# Nanobody design against Flowering-promoting factor 1

The target, Flowering-promoting factor 1 from rosids: MSGVWTFKNGVMRLVENPQGETSSRKKALVHLPSGEVVSSYSMLEEILTGLGWERYYGRDPDLFQFHKRSSIDLISLPGDFSKFNSVHMYDIVIKNPNIFHVRDT

The starting nanobody, numbered sequentially along its chain: QVQLQESGGGLVQAGGSLRLSCAVSGIIFSSYDMYWYRQAPGKQRELVAIILDDGELIYADSAKGRFTISRDNTKNTVYLQMDNLKPEDTAVYYCNAYRDRVHYWGQGTQVTVSS

Every structure and every effect on binding described here was computed, and none was measured in an experiment.

## CDR2 side chains

In round 1, the D54L replacement was predicted to be neutral for binding. The binder's Asp54, in CDR2, had rested against target Thr6 and formed a salt bridge with Arg25. Leucine gave up the charge pair, kept Thr6 and reached Val15. The added nonpolar contact may have offset the lost salt bridge, and the starting design remained the parent.

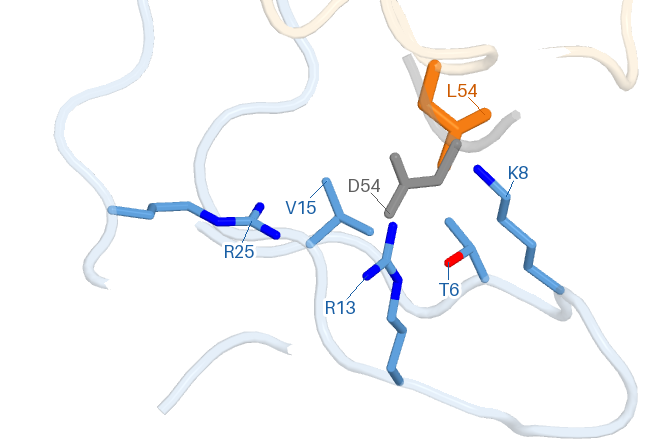
D54L is shown with target Thr6, Val15 and Arg25, with the old side chain in gray, the new one in orange and target residues in blue. Here and below, any dashes link polar atoms that lie close in one sampled model; some don't hold up in repeat predictions, and the text doesn't count them.

The predicted affinity of the L52V variant, in round 2, came out behind the parent's. Leu52 of CDR2 had lain against Tyr90, on a target helix. Valine, shorter by one carbon, only grazed that ring and target Lys8. The position seemed to need leucine's reach as well as its hydrophobicity, and Leu52 stayed.

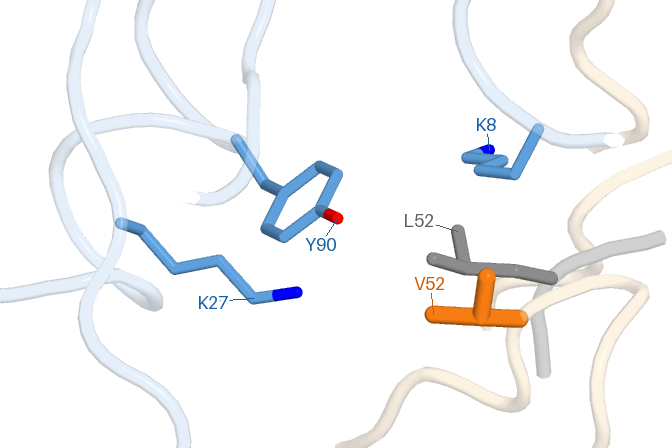
L52V is shown with target Lys8 and Tyr90.

## CDR3 and the region around target Ile94

In round 3, the R101G variant performed far better against the target than the parent did in the model. Arg101 in CDR3 had leaned on target Leu32 and Asn98, whereas glycine made only faint contact with Pro97 and Asn98. The contacts alone did not explain the gain. Removing a long, charged side chain with no salt bridge to the target may have relieved crowding, or glycine may have let the loop bend more comfortably. This variant became the parent.

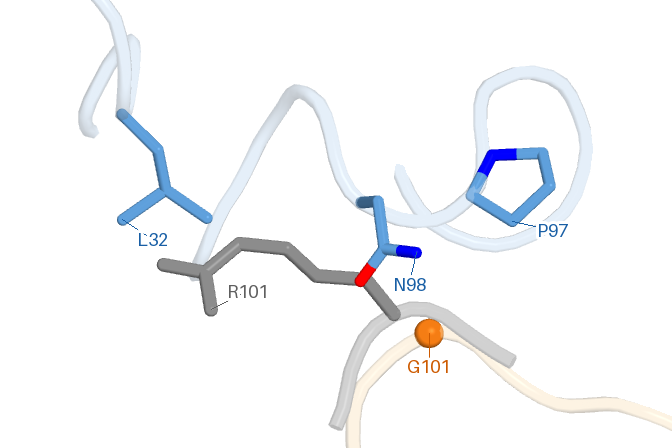
R101G is shown with target Leu32, Pro97 and Asn98.

Edited by H103Y in round 4, the binder was expected to hold the target about as strongly as before. His103 of CDR3 had donated a hydrogen bond to the backbone of target Ile94 in the starting design, but in the Gly101 parent it lay against Pro97. Tyrosine lay against the same proline. One ring apparently served as well as the other, and histidine was kept.

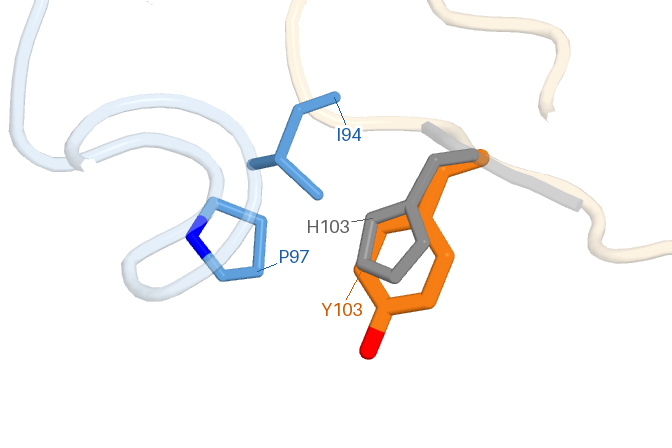
H103Y is shown with target Ile94 and Pro97.

Relative to the parent, N96T in round 5 did not appreciably alter the predicted association. Asn96, at the base of CDR3, only brushed target Ile94, and threonine did the same. Exchanging small polar residues so lightly involved in the interface probably left little to gain or lose. The replacement was not carried forward.

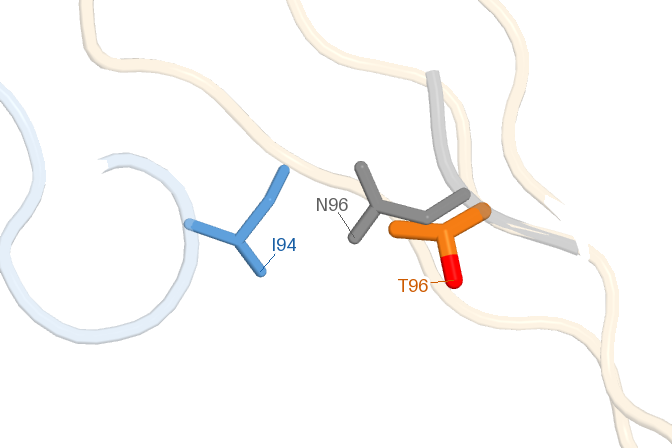
N96T is shown with target Ile94.

With Y98Q, in round 6, the complex was predicted to form far less readily. The binder's Tyr98 in CDR3 had covered Val93 and Ile94, neighbouring nonpolar residues on the target helix, and glutamine hardly reached either. A flexible polar side chain was probably a poor substitute for a broad ring over this hydrophobic patch. Tyrosine was retained.

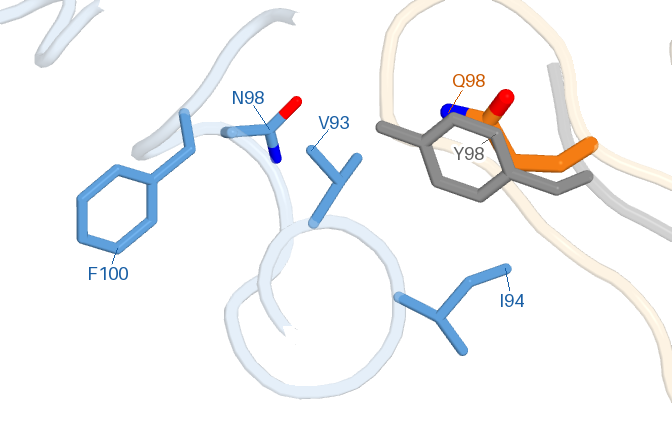
Y98Q is shown with target Val93, Ile94, Asn98 and Phe100.

## The CDR2 turn and side chains near the target helix

Round 7 returned to D54L, now alongside Gly101, and the change was again computed to be neutral for binding. In this parent, Asp54 lacked its earlier salt bridge and merely skimmed target Lys8 and Pro18. Leucine skimmed Asn17 instead. Two similar outcomes with different contacts suggested that position 54 contributed little, and the parent was unchanged.

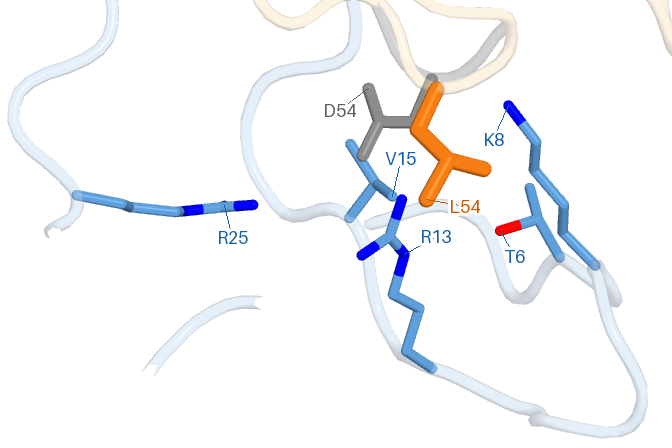
D54L in the Gly101 background is shown with target Thr6, Lys8, Val15 and Arg25.

In round 8, the modelled affinity of the Y98I variant fell far behind the parent's. Isoleucine kept the contact with target Ile94 but lost Val93, and the binder's framework residue Leu47 also came away from target Asp91. Hydrophobicity alone was evidently insufficient at position 98: a compact, branched side chain seemed unable to span the surface that tyrosine covered. The replacement was dropped.

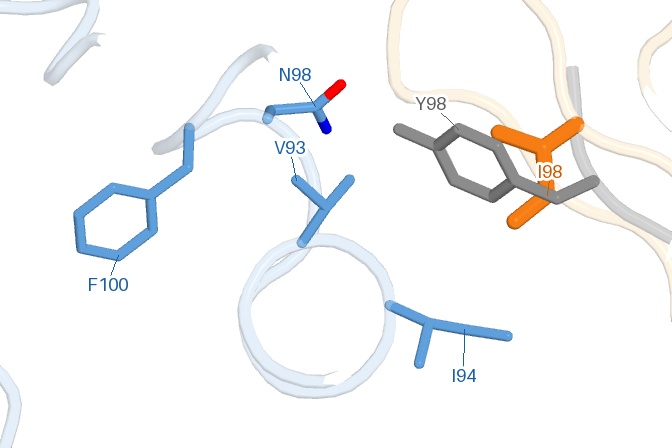
Y98I is shown with target Val93, Ile94, Asn98 and Phe100.

The G55S variant of round 9 was predicted to perform on par with the parent. Gly55 in the CDR2 turn had lightly touched the target stretch from Pro18 to Glu21, while serine made no lasting contact. Those glancing contacts were apparently worth little, and the turn seemed to tolerate a small side chain. Glycine stayed.

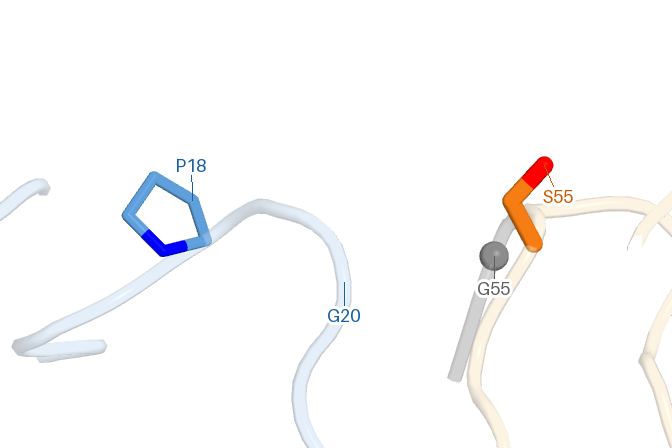
G55S is shown with target Pro18 and Gly20.

Given D33Y in round 10, the binder was expected to bind less strongly. Asp33 of CDR1 had formed a salt bridge with target Lys8 in the parent. Tyrosine exchanged this for contact with target Tyr90, which the binder's Tyr35, Ile50, Leu52 and Ile58 were positioned to cover already. Another ring there probably could not repay the lost charge pair, so Asp33 was kept.

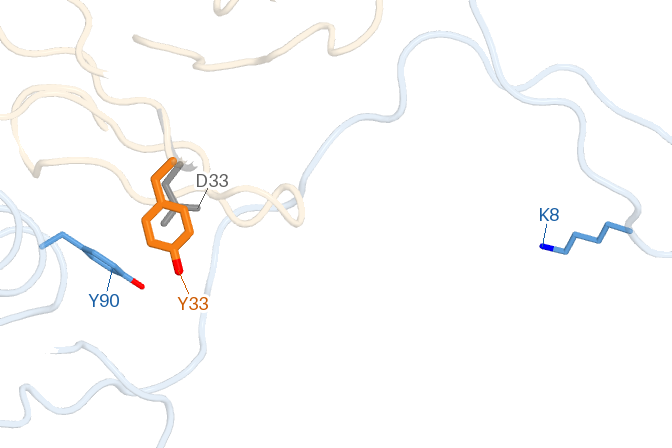
D33Y is shown with target Lys8 and Tyr90.

In round 11, Y98W greatly weakened the computed association relative to the parent. Tryptophan lay against target Val93 and Ile94 just as tyrosine had, so the contacts did not account for the loss. Its larger ring system may have fitted awkwardly, or tyrosine's hydroxyl may have mattered. Taken with glutamine and isoleucine, the result pointed to a preference for tyrosine's particular shape and chemistry, and Tyr98 remained.

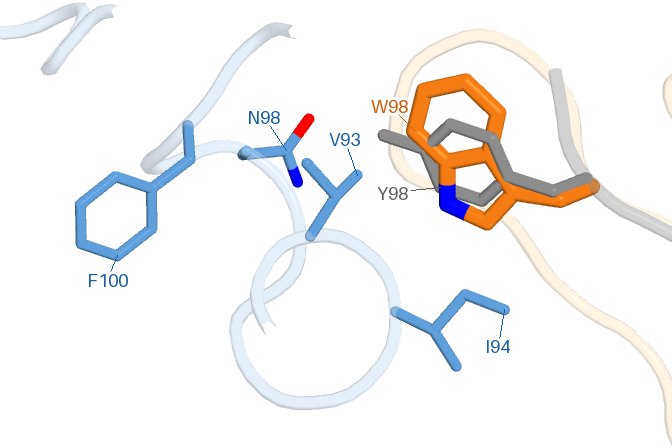
Y98W is shown with target Val93, Ile94, Asn98 and Phe100.

After D33W, in round 12, the complex was expected to form much less readily. Like tyrosine at this CDR1 position, tryptophan met target Tyr90 and forfeited the salt bridge to Lys8. The heavier penalty suggested that bulk added to the cost of losing the charge, although these variants could not separate the two effects. The parent kept its aspartate.

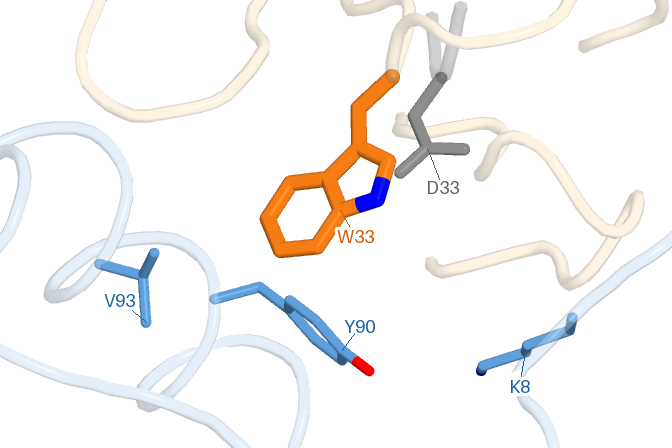
D33W is shown with target Lys8, Tyr90 and Val93.

## Backbone contacts of CDR3 and CDR2

The H103Q change in round 13 was predicted to help binding greatly. Where His103 had rested on target Pro97, glutamine formed a hydrogen bond to the backbone of Ile94. The binder's Tyr98 now took up the contact with Pro97 and gained a hydrogen bond to the backbone of target Asn98, while Leu57 in CDR2 lost its contact with target Gly20.

A slender, flexible amide can reach a backbone carbonyl from angles that a ring cannot. The gain probably came both from that bond and from leaving Tyr98 room to settle. The design with Gly101 and Gln103 became the parent.

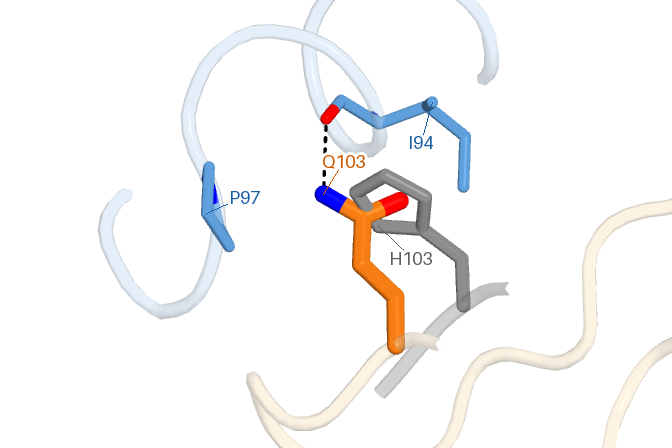
H103Q is shown with target Ile94 and Pro97.

In round 14, the predicted affinity of the L57F variant came out about even with the parent's. Leu57 of CDR2 had made backbone-to-backbone hydrogen bonds with target Glu21 and Ser23, and its side chain had lain along Glu21. Phenylalanine kept the Ser23 bond and the Glu21 packing and reached Pro18, but lost the bond to Glu21. Nearby, the binder's Ile58 traded target Val87 for Thr22, and its Tyr59 met Glu21. These gains and losses appeared to cancel, and leucine stayed.

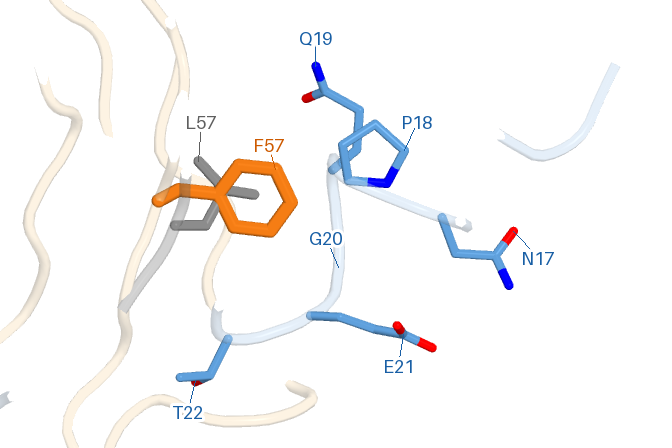
L57F is shown with the target stretch from Asn17 to Thr22.

The I58P variant of round 15 performed far worse than the parent in the model. Ile58 in CDR2 had bridged target Val87 and Tyr90, and proline retained only Tyr90. The binder shifted on the target: its Glu56 lost the hydrogen bond and packing with target Ser23 and moved away from the like-charged Asp104, while its Arg45 met target Ile72. Proline has less reach, restricts the backbone and lacks an amide hydrogen, so it may have both loosened the helix contact and distorted the CDR2 strand. It was not adopted.

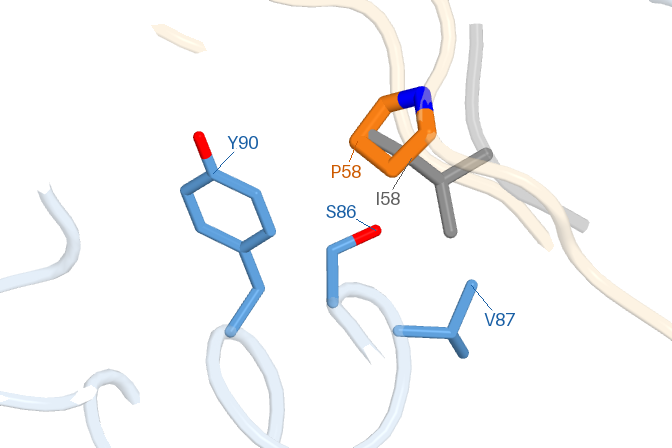
I58P is shown with target Ser86, Val87 and Tyr90, with the old binder laid onto the new pose.

Edited by Q103F in round 16, the binder was predicted to bind far less strongly. Phenylalanine could not make glutamine's hydrogen bond to the backbone of target Ile94 and lay on Pro97 instead. The binder's Tyr98 lost both Pro97 and its bond to the target's Asn98 backbone, while Leu57 regained target Gly20. This essentially reversed round 13. Histidine, tyrosine and phenylalanine had all settled on Pro97, supporting the inference that a ring at 103 competed with Tyr98. Gln103 was retained.

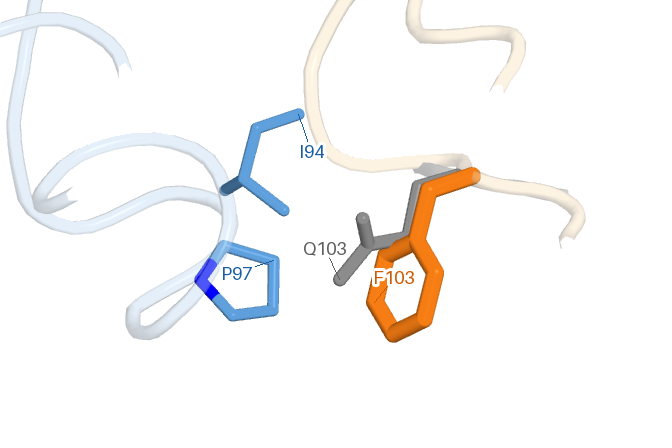
Q103F is shown with target Ile94 and Pro97.

## CDR1 and the CDR2 turn

Relative to the parent, Y35F in round 17 left the modelled association essentially unaltered. Tyr35 of CDR1 had sat against target Tyr90 and Ile94, and phenylalanine kept both contacts. Elsewhere, the binder's Leu57 picked up target Gly20. The ring seemed to do the work at position 35, with little help from the hydroxyl. The parent kept tyrosine.

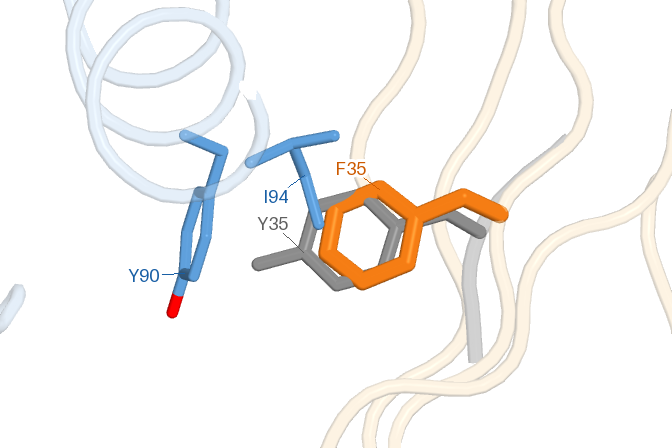
Y35F is shown with target Tyr90 and Ile94.

With D53S, in round 18, the complex was predicted to form about as readily as the parent's. Asp53 in CDR2 had paired with target Lys8 in the starting design, but it had no persistent target contact in this parent, and neither did serine. Removing the charge therefore appeared to cost little. The replacement was not kept.

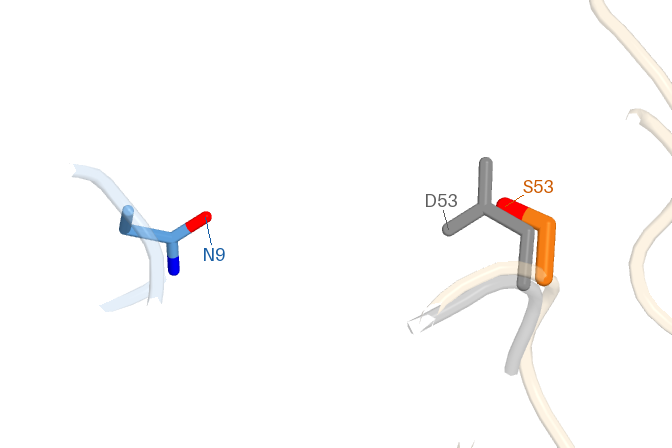
D53S is shown with target Asn9.

## The resulting complex

The best design carried R101G and H103Q, both in CDR3. It was predicted to bind far better than the starting nanobody, and its interface was modelled with confidence.

Its sequence: QVQLQESGGGLVQAGGSLRLSCAVSGIIFSSYDMYWYRQAPGKQRELVAIILDDGELIYADSAKGRFTISRDNTKNTVYLQMDNLKPEDTAVYYCNAYRDGVQYWGQGTQVTVSS

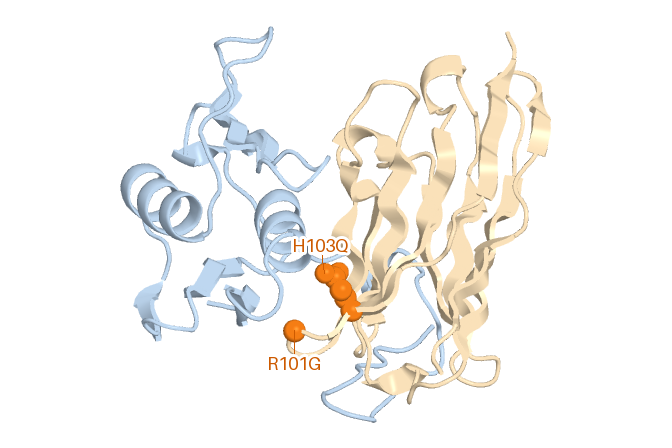
The whole final complex is shown with the target in pale blue, the binder in pale orange and the positions changed by R101G and H103Q as orange spheres.

## What the target wants from a binder

The predictions favored close nonpolar coverage of the target's helical face at Val87, Tyr90, Val93 and Ile94. On the binder, that meant tyrosine specifically at 98, leucine's reach at 52, isoleucine rather than proline at 58, and either tyrosine or phenylalanine at 35. Leu47, Ile50 and Trp105 completed this surface but were never varied.

Toward the end of that helix, the models preferred an uncrowded CDR3 able to bond to the target backbone. Glycine at 101 was favored over arginine. Glutamine at 103 bonded to target Ile94 and appeared to let the binder's Tyr98 engage target Pro97 and Asn98.

Around the core, the models favored aspartate over aromatic residues at binder position 33, near target Lys8. The binder's Leu57 paired its backbone with target Glu21 and Ser23, and phenylalanine served about equally there. Other polar contacts went untested: binder Glu56 with target Ser23, Arg25 and Lys27, binder Tyr37 with Asp91, and binder Arg45 with Asp73. Binder positions 53, 54, 55 and 96 were indifferent to the replacements tried.

The predictions argued against replacing Tyr98, shortening Leu52, putting proline at 58, or placing bulky rings at 33 or 103. Adding aromatic surface never improved predicted binding, and both gains came from smaller or more flexible residues in CDR3.